Mutating an antibody Fv against a TfoX/Sxy family protein

The surface this antibody covers is a largely helical, glutamate-rich patch on a TfoX/Sxy family DNA transformation protein from Actinospicaceae, possibly a single domain of it. Every structure and binding outcome here is computed; nothing is measured.

Target: MGTVIHGLSIDRAVNIGPVLSARLRSVGIESLEQLKRQGALEVWQLIAEQTPPEECVHTLLALEGAIRATRWTAIDQAERDRLVAAAGLDG

Starting Fv: VH: QVQLQESGPGLVKPSETLSLTCSVSGGSIRGRSWTWIRQPPGKGLEWVGYILSTGVAKYNPSLKSRITISVAPSKNHFSLELTSMTAADTAVYYCARPLRRGAMGFGYWGQGTLVTVSS VL: DIVMTQSPVSLPVTPGEPASISCNSSQSLLDSKGYNYLDWYLQKPGQSPKLMIYLASRRDFGVPDRFSGSGSGTDFTLKISRVEAEDVGVYYCMQNKEPPKTFGPGTRVDIK

Backbone model:
Amino acid sequence: MGTVIHGLSIDRAVNIGPVLSARLRSVGIESLEQLKRQGALEVWQLIAEQTPPEECVHTLLALEGAIRATRWTAIDQAERDRLVAAAGLDG
Amino acid sequence: QVQLQESGPGLVKPSETLSLTCSVSGGSIRGRSWTWIRQPPGKGLEWVGYILSTGVAKYNPSLKSRITISVAPSKNHFSLELTSMTAADTAVYYCARPLRRGAMGFGYWGQGTLVTVSS
Amino acid sequence: DIVMTQSPVSLPVTPGEPASISCNSSQSLLDSKGYNYLDWYLQKPGQSPKLMIYLASRRDFGVPDRFSGSGSGTDFTLKISRVEAEDVGVYYCMQNKEPPKTFGPGTRVDIK
Repeated sequence: MGTVIHGLSIDRAVNIGPVLSARLRSVGIESLEQLKRQGALEVWQLIAEQTPPEECVHTLLALEGAIRATRWTAIDQAERDRLVAAAGLDG
Repeated sequence: QVQLQESGPGLVKPSETLSLTCSVSGGSIRGRSWTWIRQPPGKGLEWVGYILSTGVAKYNPSLKSRITISVAPSKNHFSLELTSMTAADTAVYYCARPLRRGAMGFGYWGQGTLVTVSS
Repeated sequence: DIVMTQSPVSLPVTPGEPASISCNSSQSLLDSKGYNYLDWYLQKPGQSPKLMIYLASRRDFGVPDRFSGSGSGTDFTLKISRVEAEDVGVYYCMQNKEPPKTFGPGTRVDIK
């Protein structure tokens, strides 16, 4: 539920709270359109150094869920596992 | 198994440009930040800057106008150029990488390479 | 820039005895989620620095449990419960909250 403003503001995107929004803005991601253009994995790489270890998997999945406009828990487990592995967070 | 190794000249003349390369083995350069840190002999550590594999870089403001850090993902290398070298730039130069993604400190370091600026 | 300070500058120790090193930052290293972005590194003579502690209190893999980090905000402590000969070297704290990342000046730990 938000106003479409040349791409939804990133702080209004599904899964994106104030802390994650601030990290995204610090690397130039201010709208959902920008996040969609770069993709979850590339954007995750930009903010990874700012993200504590126990937040990493959730943050990556939150970005992907935001792109899909769905809660990250709705991404099926096999897809979550593949994304986590692609980011190097599974081991 | 990830290993970093610095290479480049050990001696640089005043006013010339230092060029160092860090070779990465046992892992991909993609998806991580890559850092240069230096240490003048007998002194403490100074963070020089980093680069993301995307080319986005941040530099120590004290050196900013003289630094260029570059990444060559296809070669699994990243590099440092530091212009206008002076005696104050004599140091051991280290390349480093975070332990893992996720703000976990620099867990991987090269062996360091001494660069001497000789008048 | 966040300025880091350490005390003492030099710490002679007797093997088997405890050691304690202080680190202070000019700005808080604590974020709104409760994380403290403070690392500790050991540089043994002739070697590259080695990560010991990250996020103020977390030991890196393989670091003996005689090393412990504590503190929050601007004041941090590294303790060695029982110093061993292999623990000699220079200990550096580093703030990992924001660029430029900045190190403390170091504390030299030597056997008496």

H: and L: mark the antibody's heavy and light chains, each numbered sequentially, and unprefixed residues are the target's. Initially, H:L52 rests on L46, H:R101 reaches W44 and A87, and the light chain covers P52, E54 and E55. Each candidate is built on and compared with the reference, the best design so far.

1. H:R101->W + L:Y37->H is predicted to bind worse. In the reference, the CDR-H3 arginine lies against W44 and hydrogen-bonds to the A87 backbone, while the CDR-L1 tyrosine rests on P52. The candidate has no reliable pose; a rigid indole and a smaller ring may lack the necessary reach.

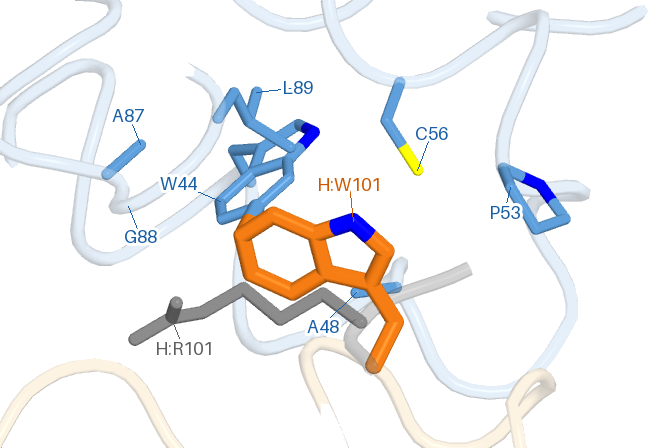
H:R101->W near W44 and A87, with the old side chain gray, the new one orange and target residues blue. Dashes in these pictures mark polar contacts in a single prediction; the discussion ignores those that don't recur across predictions.

2. H:L52->Y + L:Y35->N underperforms in silico, and its placement is uncertain. Tyrosine may crowd the CDR-H2 contact with L46. In CDR-L1, asparagine gives up the ring that covers P52 and hydrogen-bonds to E55.

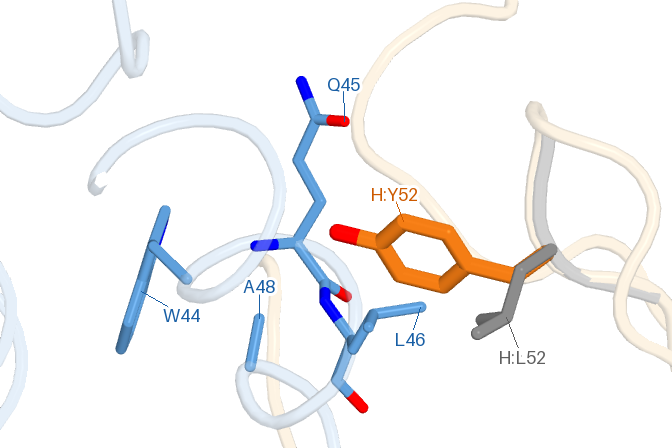
H:L52->Y near Q45 and L46, overlaid on the reference pose.

3. With H:A103->G + L:K33->D, predicted binding is worse. The CDR-H3 alanine only grazes E49 and T51, but the CDR-L1 lysine forms a salt bridge with E55. No dependable pose emerges, and charge repulsion is one possible cause.

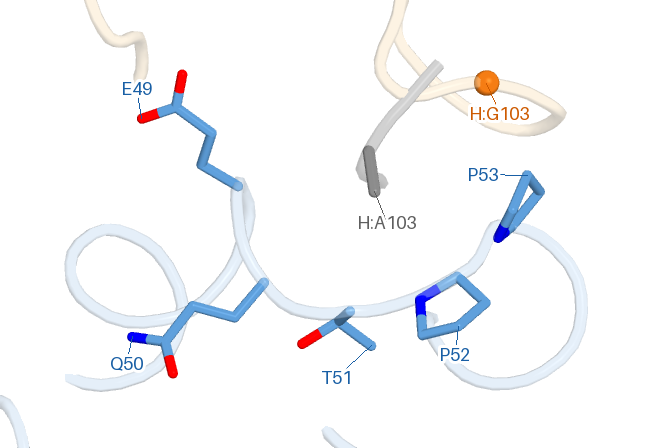
H:A103->G near E49 and T51, overlaid on the reference pose.

4. H:M104->P + L:K33->D performs about the same in silico. Neither residue at H:104, in CDR-H3, holds the target. The pose shifts, losing the light chain's grip on E54 and E55, while H:S53 hydrogen-bonds to E42 and H:T54 to the V27 backbone. These gains may offset the charge reversal.

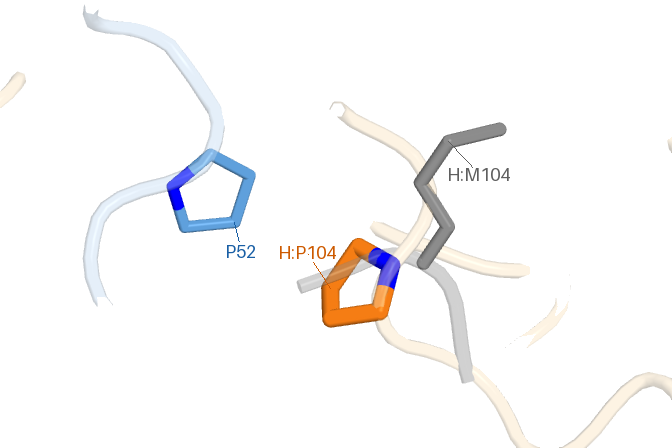
H:M104->P near P52, with the old binder overlaid on the new pose.

5. H:M104->S + L:D31->M is predicted to bind better and becomes the reference. The CDR-L1 aspartate only brushes R23, and neither replacement makes a lasting contact. Elsewhere, H:Y50 settles against E49, H:R100 against P53 and H:R101 against G88, while L:Y37 leaves P52. The benefit looks indirect, perhaps from loop adjustment.

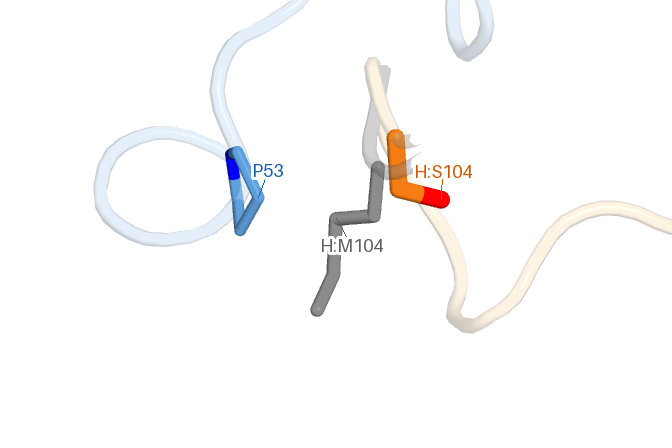
H:M104->S near P53.

6. H:A103->G + L:K101->R underperforms badly in silico, with no trustworthy pose. In the reference, H:A103 makes backbone hydrogen bonds with A48 and T51, and L:K101 in CDR-L3 pairs with E49. Glycine may loosen that backbone, and arginine keeps the charge but changes its geometry.

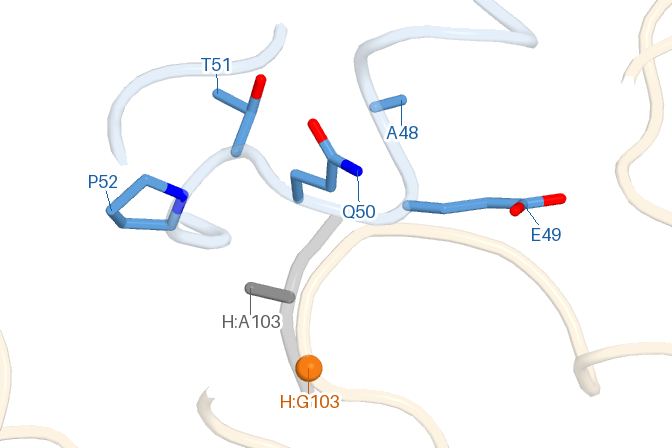
H:A103->G near A48 and T51.

7. H:G102->S + L:Y35->H leaves predicted binding essentially unchanged. The CDR-H3 glycine skims A48, T51 and C56, whereas serine rests on P53. Histidine preserves tyrosine's P52 contact and E54 hydrogen bond, but not the bond to E55. Contacts with E49 and L89 also lapse, suggesting an even trade overall.

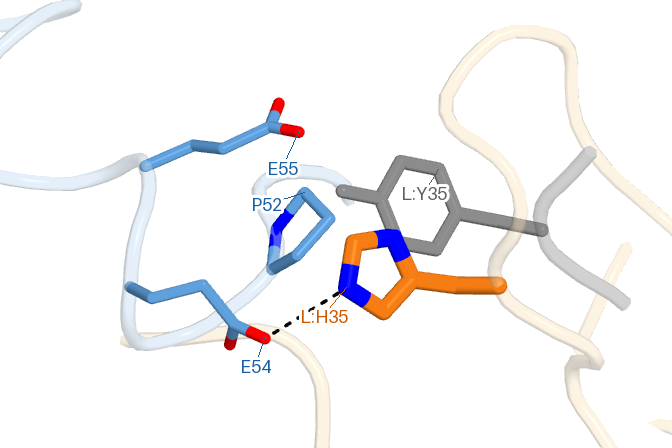
L:Y35->H beside P52, E54 and E55.

8. H:S33->G + H:R100->Y is predicted to bind much worse. Glycine removes the CDR-H1 hydroxyl that hydrogen-bonds to E49. Tyrosine replaces the CDR-H3 arginine lying on P53, removing positive charge near an acidic surface. Without a credible pose, either could be responsible.

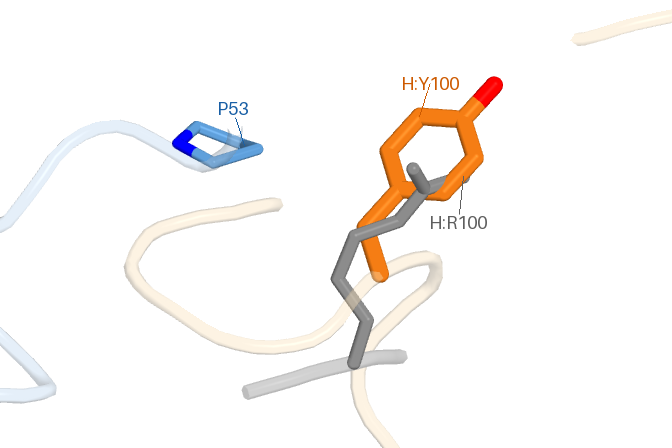
H:R100->Y beside P53.

9. For H:G105->A + L:K97->L, predicted binding is far worse and the pose unresolved. Neither original residue, in CDR-H3 and CDR-L3 respectively, steadily touches the target, so contacts do not explain this result.

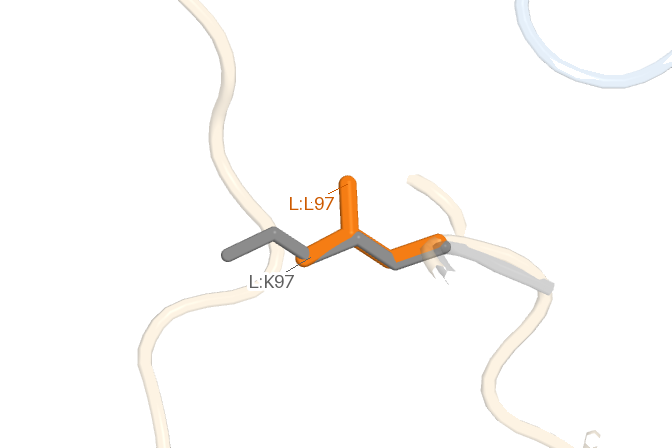
L:K97->L overlaid on the reference pose, with no target residue close enough to draw.

10. L:Y35->D + L:R58->L underperforms in silico and cannot be placed reliably. Tyrosine's hydrogen bonds to E54 and E55 give way to a carboxylate that probably repels both, and leucine cannot reproduce the CDR-L2 arginine's salt bridge with E54.

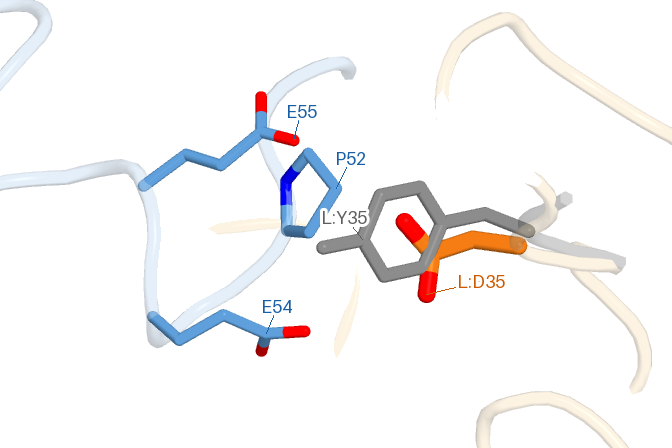
L:Y35->D near P52, E54 and E55, overlaid on the reference pose.

11. H:L52->P + L:Y37->H is predicted to bind worse, with an uncertain pose. Proline may distort the backbone that presents leucine to L46. Histidine is probably too short for the hydrogen bond L:Y37 now makes to the Q50 backbone.

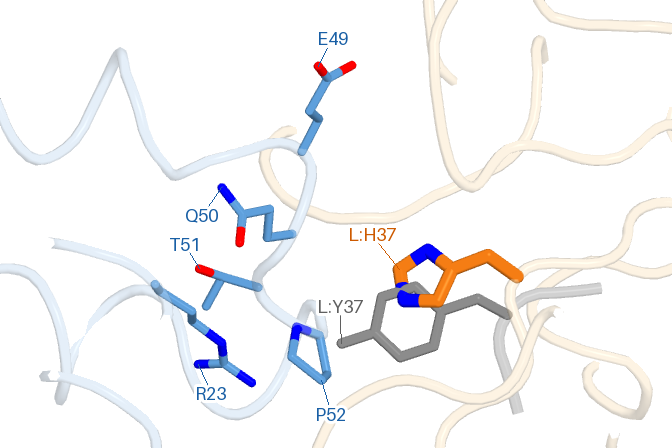
L:Y37->H near Q50 and P52.

12. H:R101->N + H:G102->V underperforms by a wide margin in silico. The arginine hydrogen-bonds to the A87 and G88 backbones and lies along L89, a long reach for asparagine. Branched valine may crowd a spot that tolerates serine, though no firm pose confirms this.

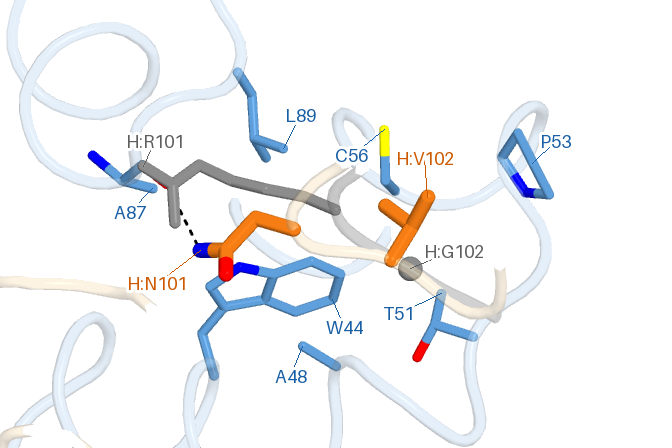
H:R101->N + H:G102->V near A48, T51, A87 and L89.

13. H:T54->G + L:Y54->I is predicted to bind far worse, without a settled pose. The CDR-H2 threonine only grazes Q45, and the framework tyrosine has no persistent target contact. Direct contacts offer little explanation; loop support may suffer.

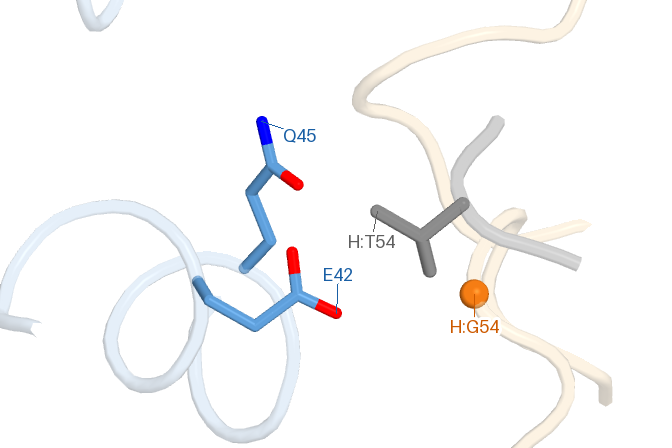
H:T54->G near E42 and Q45.

14. H:V56->F + L:K97->L strongly outperforms the reference in silico and replaces it. In CDR-H2, valine touches L46, while phenylalanine spans L46 and V27, plausibly burying more hydrophobic surface. L:L97 stays clear of the target, and some contacts with E49 and E54 lapse. Because L:K97->L also appears in candidate 9, phenylalanine is the likelier contributor, though it is never tested alone.

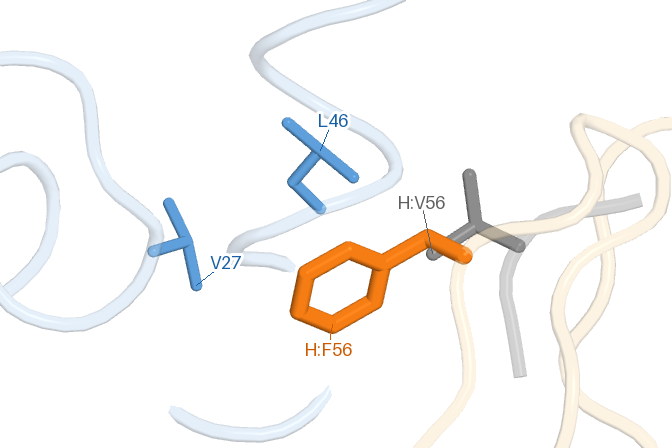
H:V56->F beside V27 and L46.

15. H:T54->N + L:L55->M is predicted to bind better, and both mutations carry forward. Threonine by now rests against E42, and asparagine's amide turns that contact into a hydrogen bond. In CDR-L2, leucine on P53 gives way to flexible methionine on P52. H:Y50 regains E49, H:R101 bonds to the G88 backbone and H:A103 meets Q50, so the gain may be distributed.

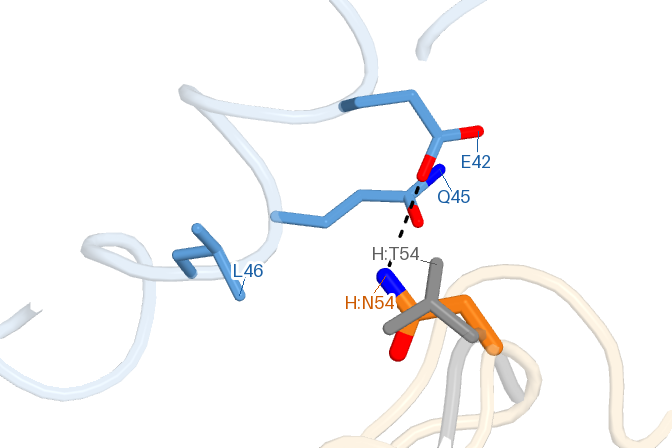
H:T54->N near E42, Q45 and L46.

16. With H:L52->D + L:Y37->H, the candidate is predicted to bind much worse and lacks a convincing pose. Aspartate brings charge to where leucine nestles against Q45 and L46, and histidine again threatens the bond to the Q50 backbone.

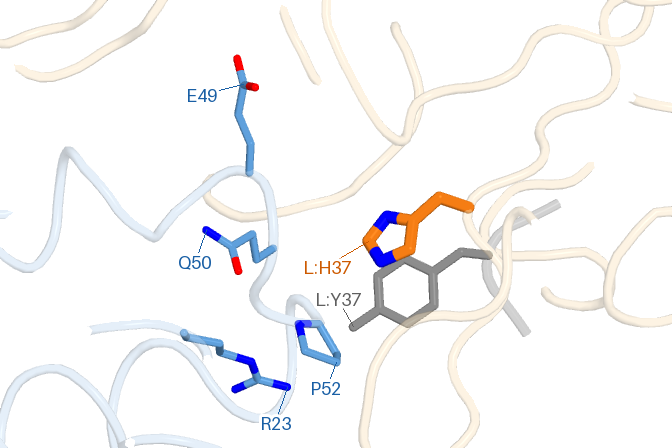
L:Y37->H near E49, Q50 and P52.

17. H:Y50->S + L:Y37->D underperforms severely in silico. Serine loses the CDR-H2 ring's contact with E49, and aspartate trades the Q50 backbone bond for a glancing, probably repulsive approach to E49. L:M31 gains Q50 and P52, and L:S32 bonds to E55, but the L:K33 salt bridge and the H:R101 bond to G88 disappear.

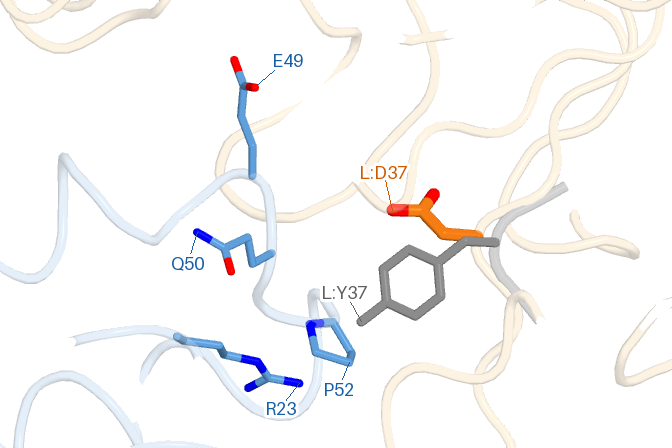
L:Y37->D near E49 and Q50.

18. H:L52->M + H:F56->R is predicted to bind far worse. Methionine keeps L46 but loses Q45, while arginine makes no stable contact where phenylalanine covers L46. This hydrophobic spot appears poorly suited to a charged side chain.

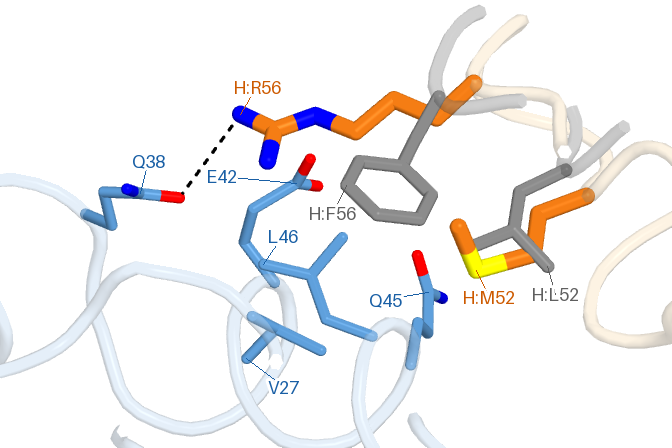
H:L52->M + H:F56->R near V27, Q45 and L46.

The best design overall is candidate 15, carrying H:T54->N + H:V56->F + H:M104->S + L:D31->M + L:L55->M + L:K97->L. It is predicted to bind far better than the starting Fv, with a confidently modelled interface.

Final Fv: VH: QVQLQESGPGLVKPSETLSLTCSVSGGSIRGRSWTWIRQPPGKGLEWVGYILSNGFAKYNPSLKSRITISVAPSKNHFSLELTSMTAADTAVYYCARPLRRGASGFGYWGQGTLVTVSS VL: DIVMTQSPVSLPVTPGEPASISCNSSQSLLMSKGYNYLDWYLQKPGQSPKLMIYMASRRDFGVPDRFSGSGSGTDFTLKISRVEAEDVGVYYCMQNLEPPKTFGPGTRVDIK

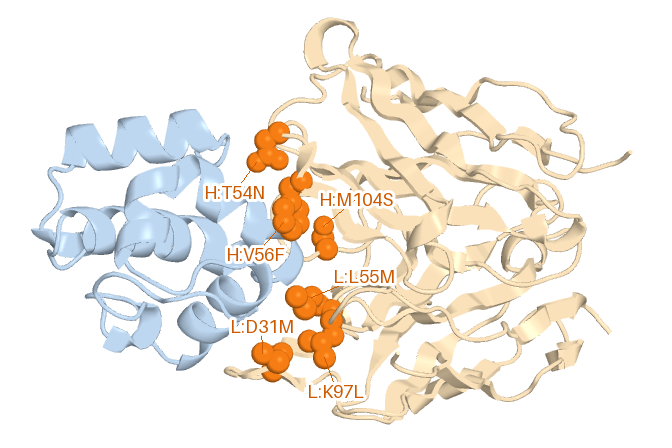
The final complex, with the target pale blue, the binder pale orange and side chains that differ from the start as orange spheres.

Since mutations come in pairs, individual preferences remain inferences. The predictions favor hydrophobic cover over L46, from leucine at H:52 and phenylalanine at H:56. For the glutamates, they favor hydrogen-bond donors and positive charges: H:N54 at E42, H:S33 and L:K101 at E49, L:R58 at E54, L:K33 at E55, and L:Y35 between those last two, where histidine also seems tolerable. H:Y50 adds a ring against E49, while L:M55 and H:R100 cover P52 and P53.

The target's exposed backbone appears to want a long arginine at H:101 for G88, tyrosine at L:37 for Q50, and alanine at H:103 for backbone pairing with A48 and T51, with a small residue at H:102. The predictions argue against charged residues over L46, new carboxylates facing the glutamates, shorter side chains at L:37, and glycine at H:103.